The binder covers a mixed surface on an N-acetyltransferase domain-containing protein from Neomicrococcus. On one side, a strand and the loop after it offer backbone groups for hydrogen bonding. Beside them lies a largely nonpolar patch around a proline at the start of a helix, and beyond that a helix near the C-terminus presents leucines among polar residues. The binder is an 88-residue minibinder that meets this surface mainly with two helices. All structures and binding effects described here are computed predictions, and none has been measured.

Target sequence: MSDDQFSVHFADHPSRFELRDGDKAIGEARFKDVEVDGQAQRIFYHTVVSEEYGGQGLAGRLAAYALQRAEAENRVVVPVCPYIKAYVAKHPEYQTNSTAAQPRHLELLNSGGK

Starting binder sequence: GGLELSESESEPYIKLLAKDLMSNVKLAMENKSKKQFRKTYKAHKKALKEYKISIKALKKELPKDVVDYIDEVEKDGDDDDDDDDDDD

Predicted complex (target, then binder):
Amino acid sequence: MSDDQFSVHFADHPSRFELRDGDKAIGEARFKDVEVDGQAQRIFYHTVVSEEYGGQGLAGRLAAYALQRAEAENRVVVPVCPYIKAYVAKHPEYQTNSTAAQPRHLELLNSGGK
Amino acid sequence: GGLELSESESEPYIKLLAKDLMSNVKLAMENKSKKQFRKTYKAHKKALKEYKISIKALKKELPKDVVDYIDEVEKDGDDDDDDDDDDD
Repeated sequence: MSDDQFSVHFADHPSRFELRDGDKAIGEARFKDVEVDGQAQRIFYHTVVSEEYGGQGLAGRLAAYALQRAEAENRVVVPVCPYIKAYVAKHPEYQTNSTAAQPRHLELLNSGGK
Repeated sequence: GGLELSESESEPYIKLLAKDLMSNVKLAMENKSKKQFRKTYKAHKKALKEYKISIKALKKELPKDVVDYIDEVEKDGDDDDDDDDDDD
């Protein structure tokens, strides 16, 4: 899948997609799965990628993986973290499976619920 | 669009963005690269503006050394470009 030295791996506690160089974590996109108004949603609330690997588009690859994964799992993306929000704004192909963050999403992130 | 965030709703959002930005600033300081930081900071400013939250409110949640770094990079903004389009 990532066939070179880089791969994206699901990890828990907290739920996240972790970008790795071999076994070394070099970035992550954290998310929380929720149901809002009967709709399964995935709230992305924190994204960071190491600049040591700059110039390879790794942050964008992580974002694309995360967004494609949500679509495959039938979850609507809620971009709270600014990086994913900006990425969706620049890539129309992900906009139809995304919805704007609302105050209730912020409450779900801060209530300590799942 | 929707309603603006109330004060009680804005505070947790500001703190969340501050932690997110702080992690990114720390990596930028370690790597001596401003390119990813500039993208991230621009995205933070745009997100705050959408909810009509001032950038000053975000900076109040950040350590002084982080704020000083941000201010230095803003002063140098015209010299740095995003030459790497692979982040798309």

Each candidate makes one mutation in the best design so far and is compared with that design. A mutation is carried forward only if predicted affinity rises.

The first candidate is Thr40Val, in the binder's second helix, where the threonine has no stable contact with the target. Predicted affinity stays about level. The valine only grazes target Tyr83, and binder Tyr13 loses its contact with target Val80. Swapping a hydroxyl for a methyl group probably buries too little surface here to matter.

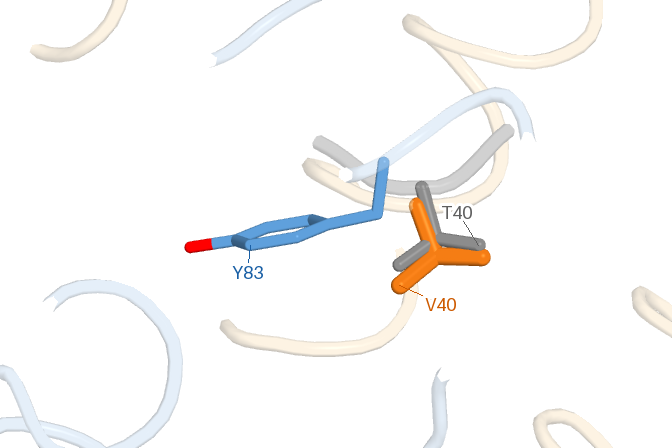
Thr40Val near target Tyr83, with the old side chain in gray, the new one in orange and target residues in blue. Here and below, any dashes link polar atoms that lie close in one sampled model; the description keeps to bonds found in a majority of the models.

Leu27Phe alters a first-helix leucine that rests against target Ser50. The mutation is predicted to diminish binding. The phenylalanine lies against target Val48 instead, and although that is a more hydrophobic partner, the rigid ring may fit the end of the strand less well than leucine does.

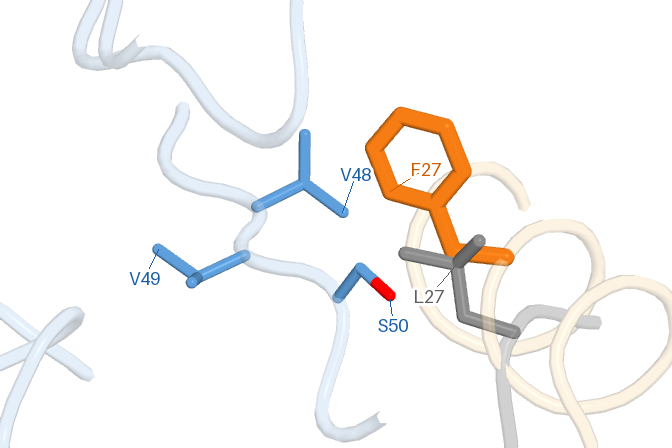
Leu27Phe with target Val48, Val49 and Ser50.

Asn24Ala shortens a first-helix residue that hydrogen-bonds to the backbone of target Thr47 and touches Val48. Predicted affinity falls sharply. Alanine keeps neither contact, and new ones from binder Ala28, Ser33 and Phe37 to target Glu51 do not compensate. The asparagine's amide likely holds the helix against the target strand, a job a methyl group cannot do.

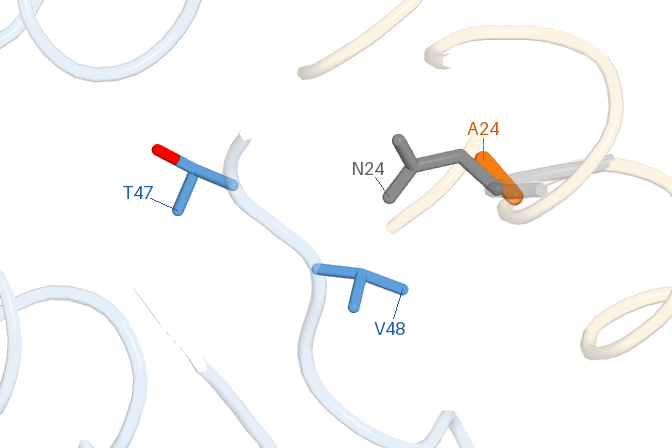
Asn24Ala beside target Thr47 and Val48.

In the second helix, His44Trp enlarges a ring that sits against target Pro82. The result is a large fall in predicted affinity. Tryptophan still meets the proline, while binder Leu3 gains contact with target Gln102 and Pro103, and binder Tyr13 hydrogen-bonds to the backbone of target Val80. These contacts do not account for the loss.

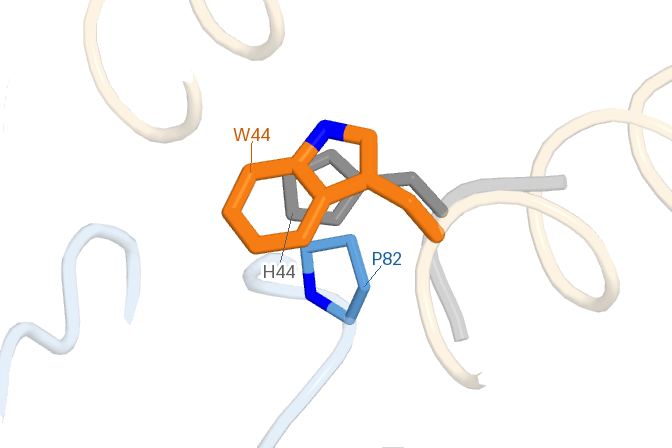
His44Trp next to target Pro82.

His44Leu replaces the same histidine on target Pro82 with an aliphatic side chain. Predicted affinity falls, though less steeply than with tryptophan. Leucine keeps the proline contact, and the Tyr13 hydrogen bond appears again. Binder Leu27 also reaches target Val49, and binder Asn31 bonds to target Ser50. Since leucine is close to histidine in size, bulk alone is an unlikely explanation.

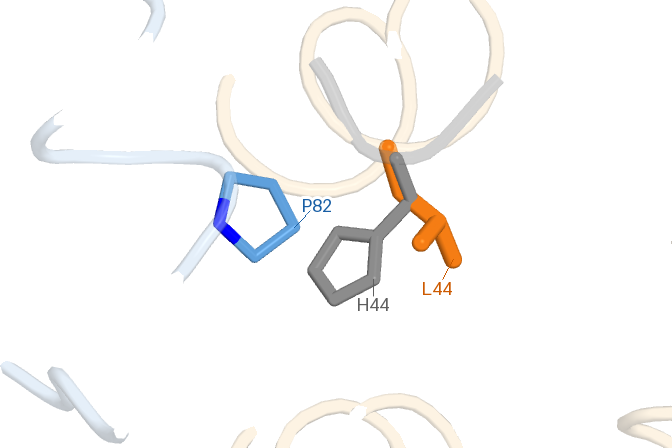
His44Leu with target Pro82.

With His44Val, the histidine facing target Pro82 gives way to a smaller, branched residue. This is predicted to diminish binding greatly. Valine also touches the proline, and binder Ala28, Ser33 and Phe37 pick up target Glu51. Large, medium and small hydrophobic replacements all do worse, which suggests that histidine's particular shape or polarity matters in a way the contacts do not reveal.

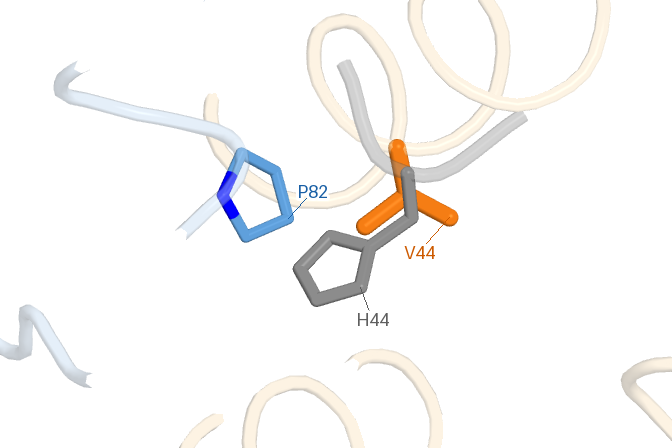
His44Val alongside target Pro82.

Leu17Glu puts a charge in the first helix, where leucine presses against target Pro82. Predicted affinity falls a long way. The modelled complex has no reliable arrangement, so the glutamate's contacts cannot be described. A plausible cause is the cost of stripping water from a carboxylate to set it against a nonpolar ring.

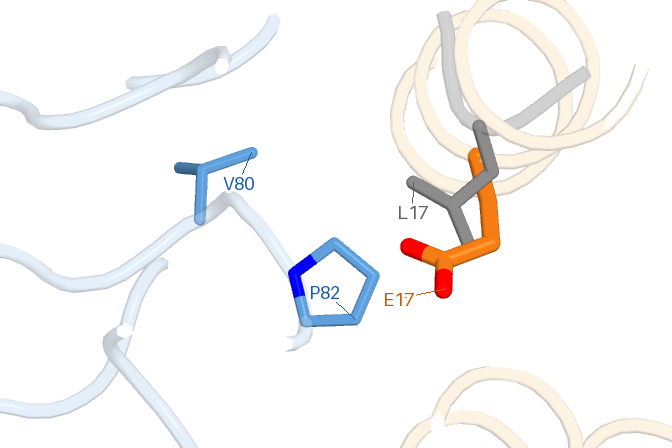
Leu17Glu with target Val80 and Pro82.

Glu50Lys reverses the charge of a second-helix residue that forms a salt bridge with target Lys85. The reversal is predicted to diminish binding. The new lysine lies close to Lys85, so attraction has presumably become repulsion, and an added hydrogen bond from binder Asn31 to target Ser50 does not make up for it.

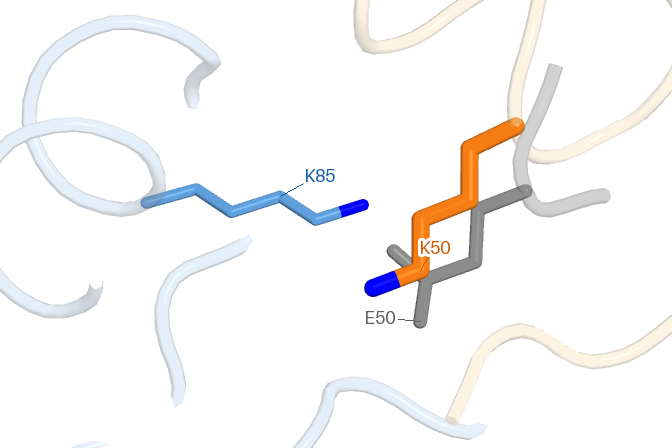
Glu50Lys near target Lys85.

Ala43Leu lengthens a small second-helix side chain that touches target Pro82. Predicted affinity rises, and this candidate becomes the best design so far. The leucine settles against target Tyr83 instead. Its longer reach probably lets it cover aromatic surface that alanine leaves open, and the candidates from here on carry it.

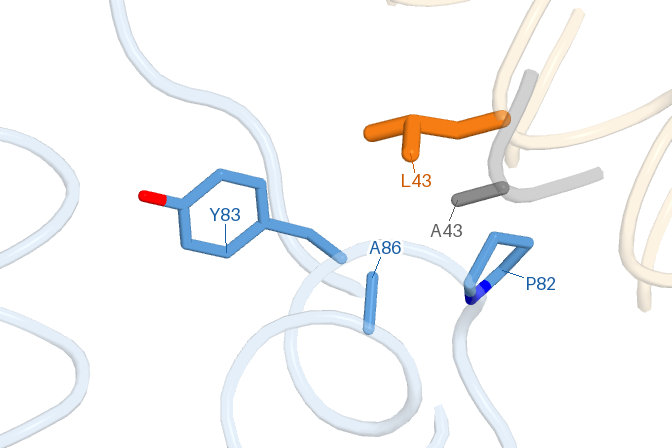
Ala43Leu among target Pro82, Tyr83 and Ala86.

Back in the first helix, Tyr13Arg replaces a ring that spans target Val80 and Leu106. Against the Leu43 design, predicted affinity falls. Arginine keeps only the Leu106 contact, and binder Glu9 parts from target Pro103, although binder Tyr51 gains a hydrogen bond to the backbone of target Val80. A charged side chain seems a poor cover for this nonpolar patch.

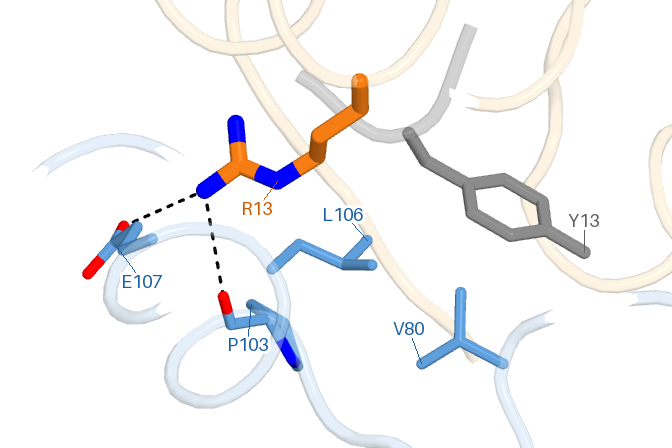
Tyr13Arg with target Val80, Pro103, Leu106 and Glu107.

Gly2Leu adds a side chain in the binder's N-terminal loop, where glycine makes no lasting contact with the target. Predicted binding is essentially unchanged. Leucine finds no steady partner either, and a hydrophobic group is unlikely to help unless it has something to bury itself against.

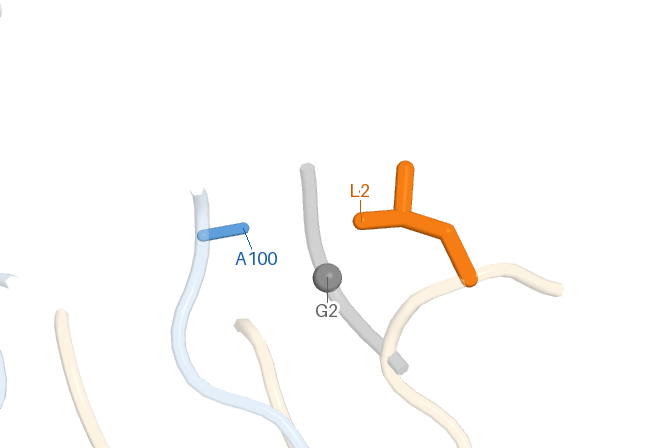
Gly2Leu and target Ala100, with the old binder superimposed on the new pose.

Ala47Val enlarges another second-helix alanine that lies against target Pro82. Predicted affinity hardly moves, so alanine stays. Valine touches both Pro82 and Lys85 on the target, and binder Tyr13 hydrogen-bonds to the backbone of target Val80. There appears to be room for it, but the added contact may be offset by valine's weaker preference for helices.

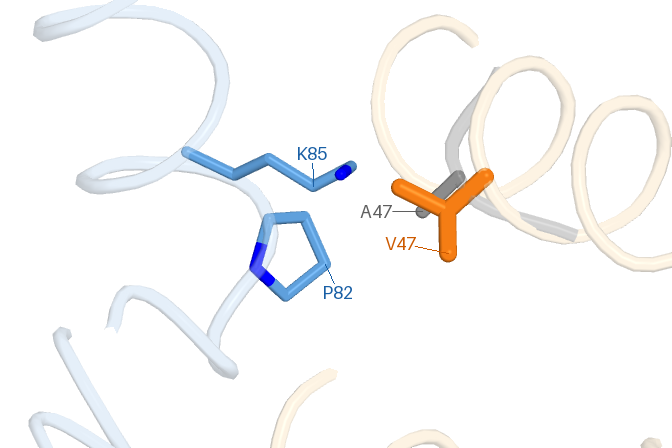
Ala47Val beside target Pro82 and Lys85.

Leu16Ile reshapes a first-helix residue that, in the best design so far, only brushes target Val80, Leu106 and Leu109. The mutation is predicted to boost binding and is kept alongside Leu43. Isoleucine makes firmer contact with both target leucines. Because the old and new side chains are isomers, the gain likely comes from fit, with the branch now placed where it better meets the target helix.

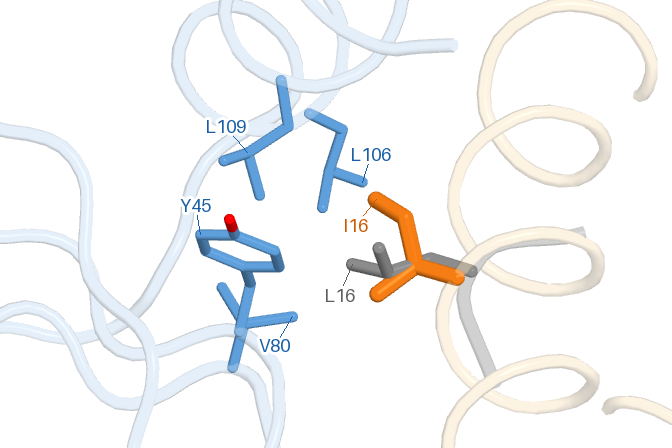
Leu16Ile among target Tyr45, Val80, Leu106 and Leu109.

Gln36Tyr changes a second-helix glutamine that now hydrogen-bonds to the backbone of target Val49 and Glu51 and also leans on Glu51. Predicted affinity falls. The tyrosine ring lies against target Val48 and Tyr83 and its backbone bonds to Glu51, but the glutamine's side-chain hydrogen bonds are gone. Binder Asn31, Ser33 and Lys35 engage target Glu51, while binder Leu27 and Asn31 let go of target Ser50. The new packing apparently cannot replace the original polar network.

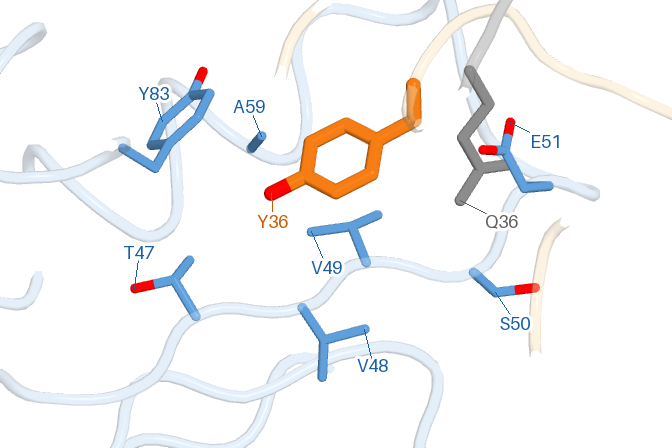
Gln36Tyr with target residues including Val48, Val49, Ser50, Glu51 and Tyr83.

Glu9Gln removes the charge from a first-helix residue resting on target Pro103. The effect on predicted affinity is negligible, and glutamate remains. Glutamine makes the same contact, which suggests that it depends on the shape the two residues share more than on charge.

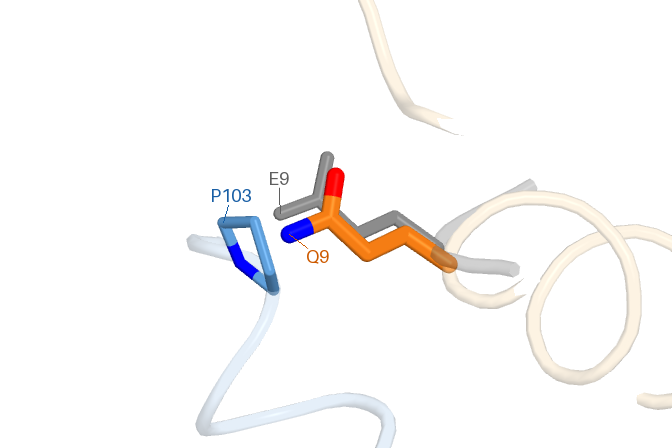
Glu9Gln next to target Pro103.

Gln36Asn shortens by one carbon the glutamine that bonds to the backbone of target Val49 and Glu51. It is predicted to diminish binding. Asparagine bonds to the backbone of target Val49 and Ser50, still touches Glu51, and bonds to it through its own backbone. Binder Ala28, Asn31 and Ser33 gain contacts with target Glu51, but binder Leu27 and Asn31 again lose target Ser50. Both replacements rearrange the contacts with this loop in similar ways, so the site probably favors an amide at glutamine's length.

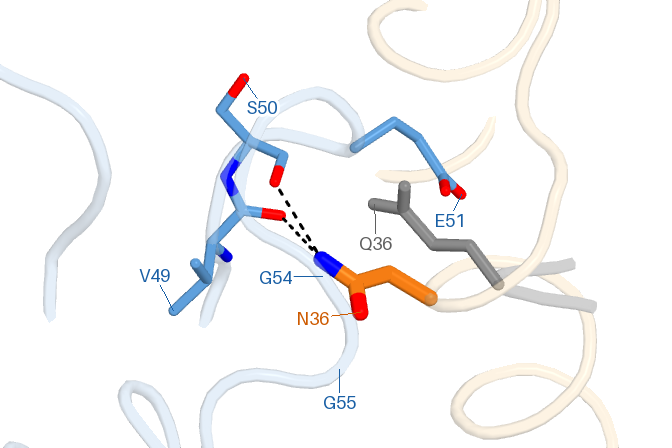
Gln36Asn with target Val49, Ser50, Glu51, Gly54 and Gly55.

Tyr13Met trades the ring on target Val80 and Leu106 for a flexible nonpolar chain. Predicted affinity holds steady, and tyrosine is retained. Methionine reaches both residues, while binder Glu50 and Tyr51 settle against target Lys85. Taken with the arginine result, this implies that the position needs hydrophobic coverage, which need not be aromatic.

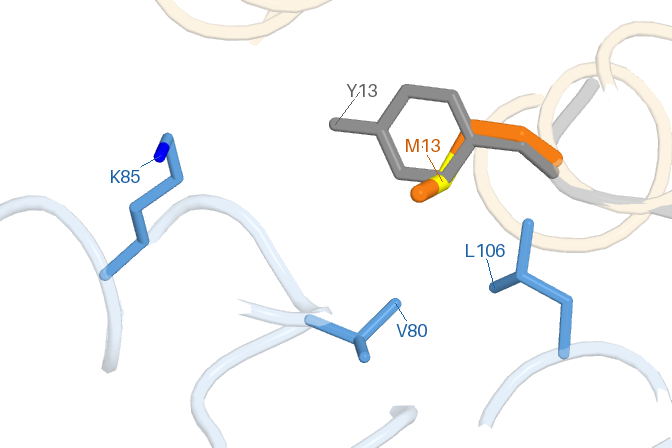
Tyr13Met near target Val80, Lys85 and Leu106.

Pro12Ile replaces a first-helix proline that contacts target Asn110. Predicted affinity rises, so the mutation joins Leu43 and Ile16. Isoleucine keeps the Asn110 contact and adds target Leu106, which binder Leu5 now touches too. The gain comes even though binder Glu9 ends up near the like-charged target Glu107. Better burial of Leu106 is a likely reason, and removing a proline may also steady the helix.

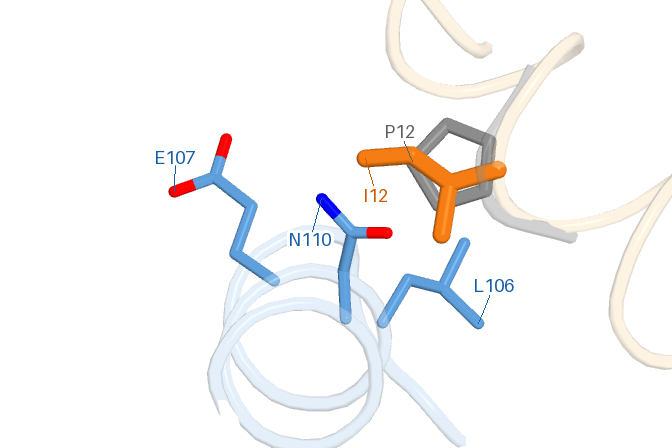
Pro12Ile with target Leu106, Glu107 and Asn110.

Ser23Ala takes the hydroxyl off a first-helix serine that only skims target His46 and Val48. Predicted binding is about the same, and serine stays. Alanine touches the same residues just as lightly, so the hydroxyl seems to contribute little.

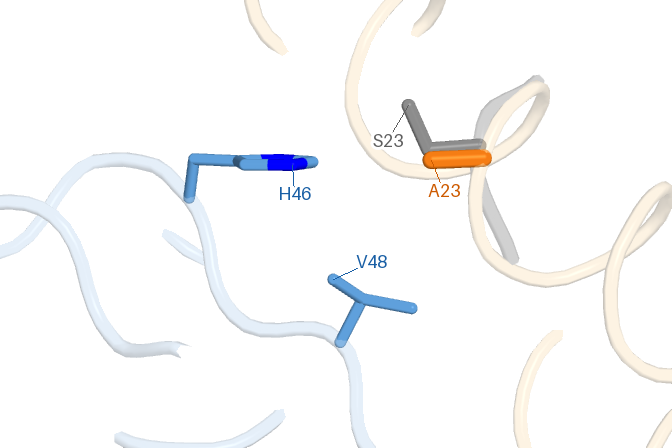
Ser23Ala beside target His46 and Val48.

The best design overall is Pro12Ile + Leu16Ile + Ala43Leu. Its predicted affinity is far above that of the starting design, and its interface is modelled with confidence.

Final binder sequence: GGLELSESESEIYIKILAKDLMSNVKLAMENKSKKQFRKTYKLHKKALKEYKISIKALKKELPKDVVDYIDEVEKDGDDDDDDDDDDD

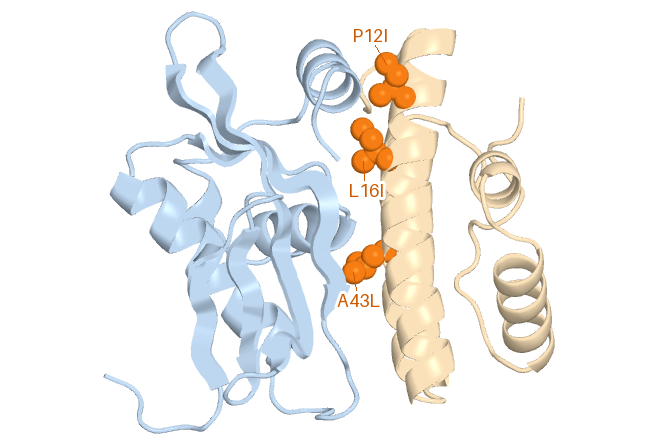
The final complex, with the target in pale blue, the binder in pale orange and the side chains that differ from the start as orange spheres.

Against this target, the predictions favor well-fitted hydrophobic side chains over the nonpolar patches. Isoleucines at binder positions 12 and 16 suit the target helix bearing Leu106 and Leu109, and leucine at 43 reaches target Tyr83. Binder position 13 can use tyrosine or methionine to span target Val80 and Leu106. Around target Pro82, the preferred binder residues are leucine at 17, histidine at 44 and a small side chain, alanine or valine, at 47.

Along the target's strand and loop, the predictions favor amides that reach the backbone, namely binder Asn24 and Gln36. Binder Asp20 also hydrogen-bonds there, to target His46 and Thr47, though no candidate tests it. Leucine is preferred to phenylalanine at binder position 27, and glutamate at 50 complements target Lys85.

The changes to avoid, as computed, are putting charge on the nonpolar patches, setting a positive residue opposite target Lys85, giving up or shortening the backbone-binding amides, and exchanging binder His44 for a hydrophobic residue. The mutations at binder positions 2, 23 and 40, which have little or no contact with the target, make no real difference. Every predicted gain comes where a residue already at the interface is replaced by an aliphatic side chain that appears to fit the neighboring surface better.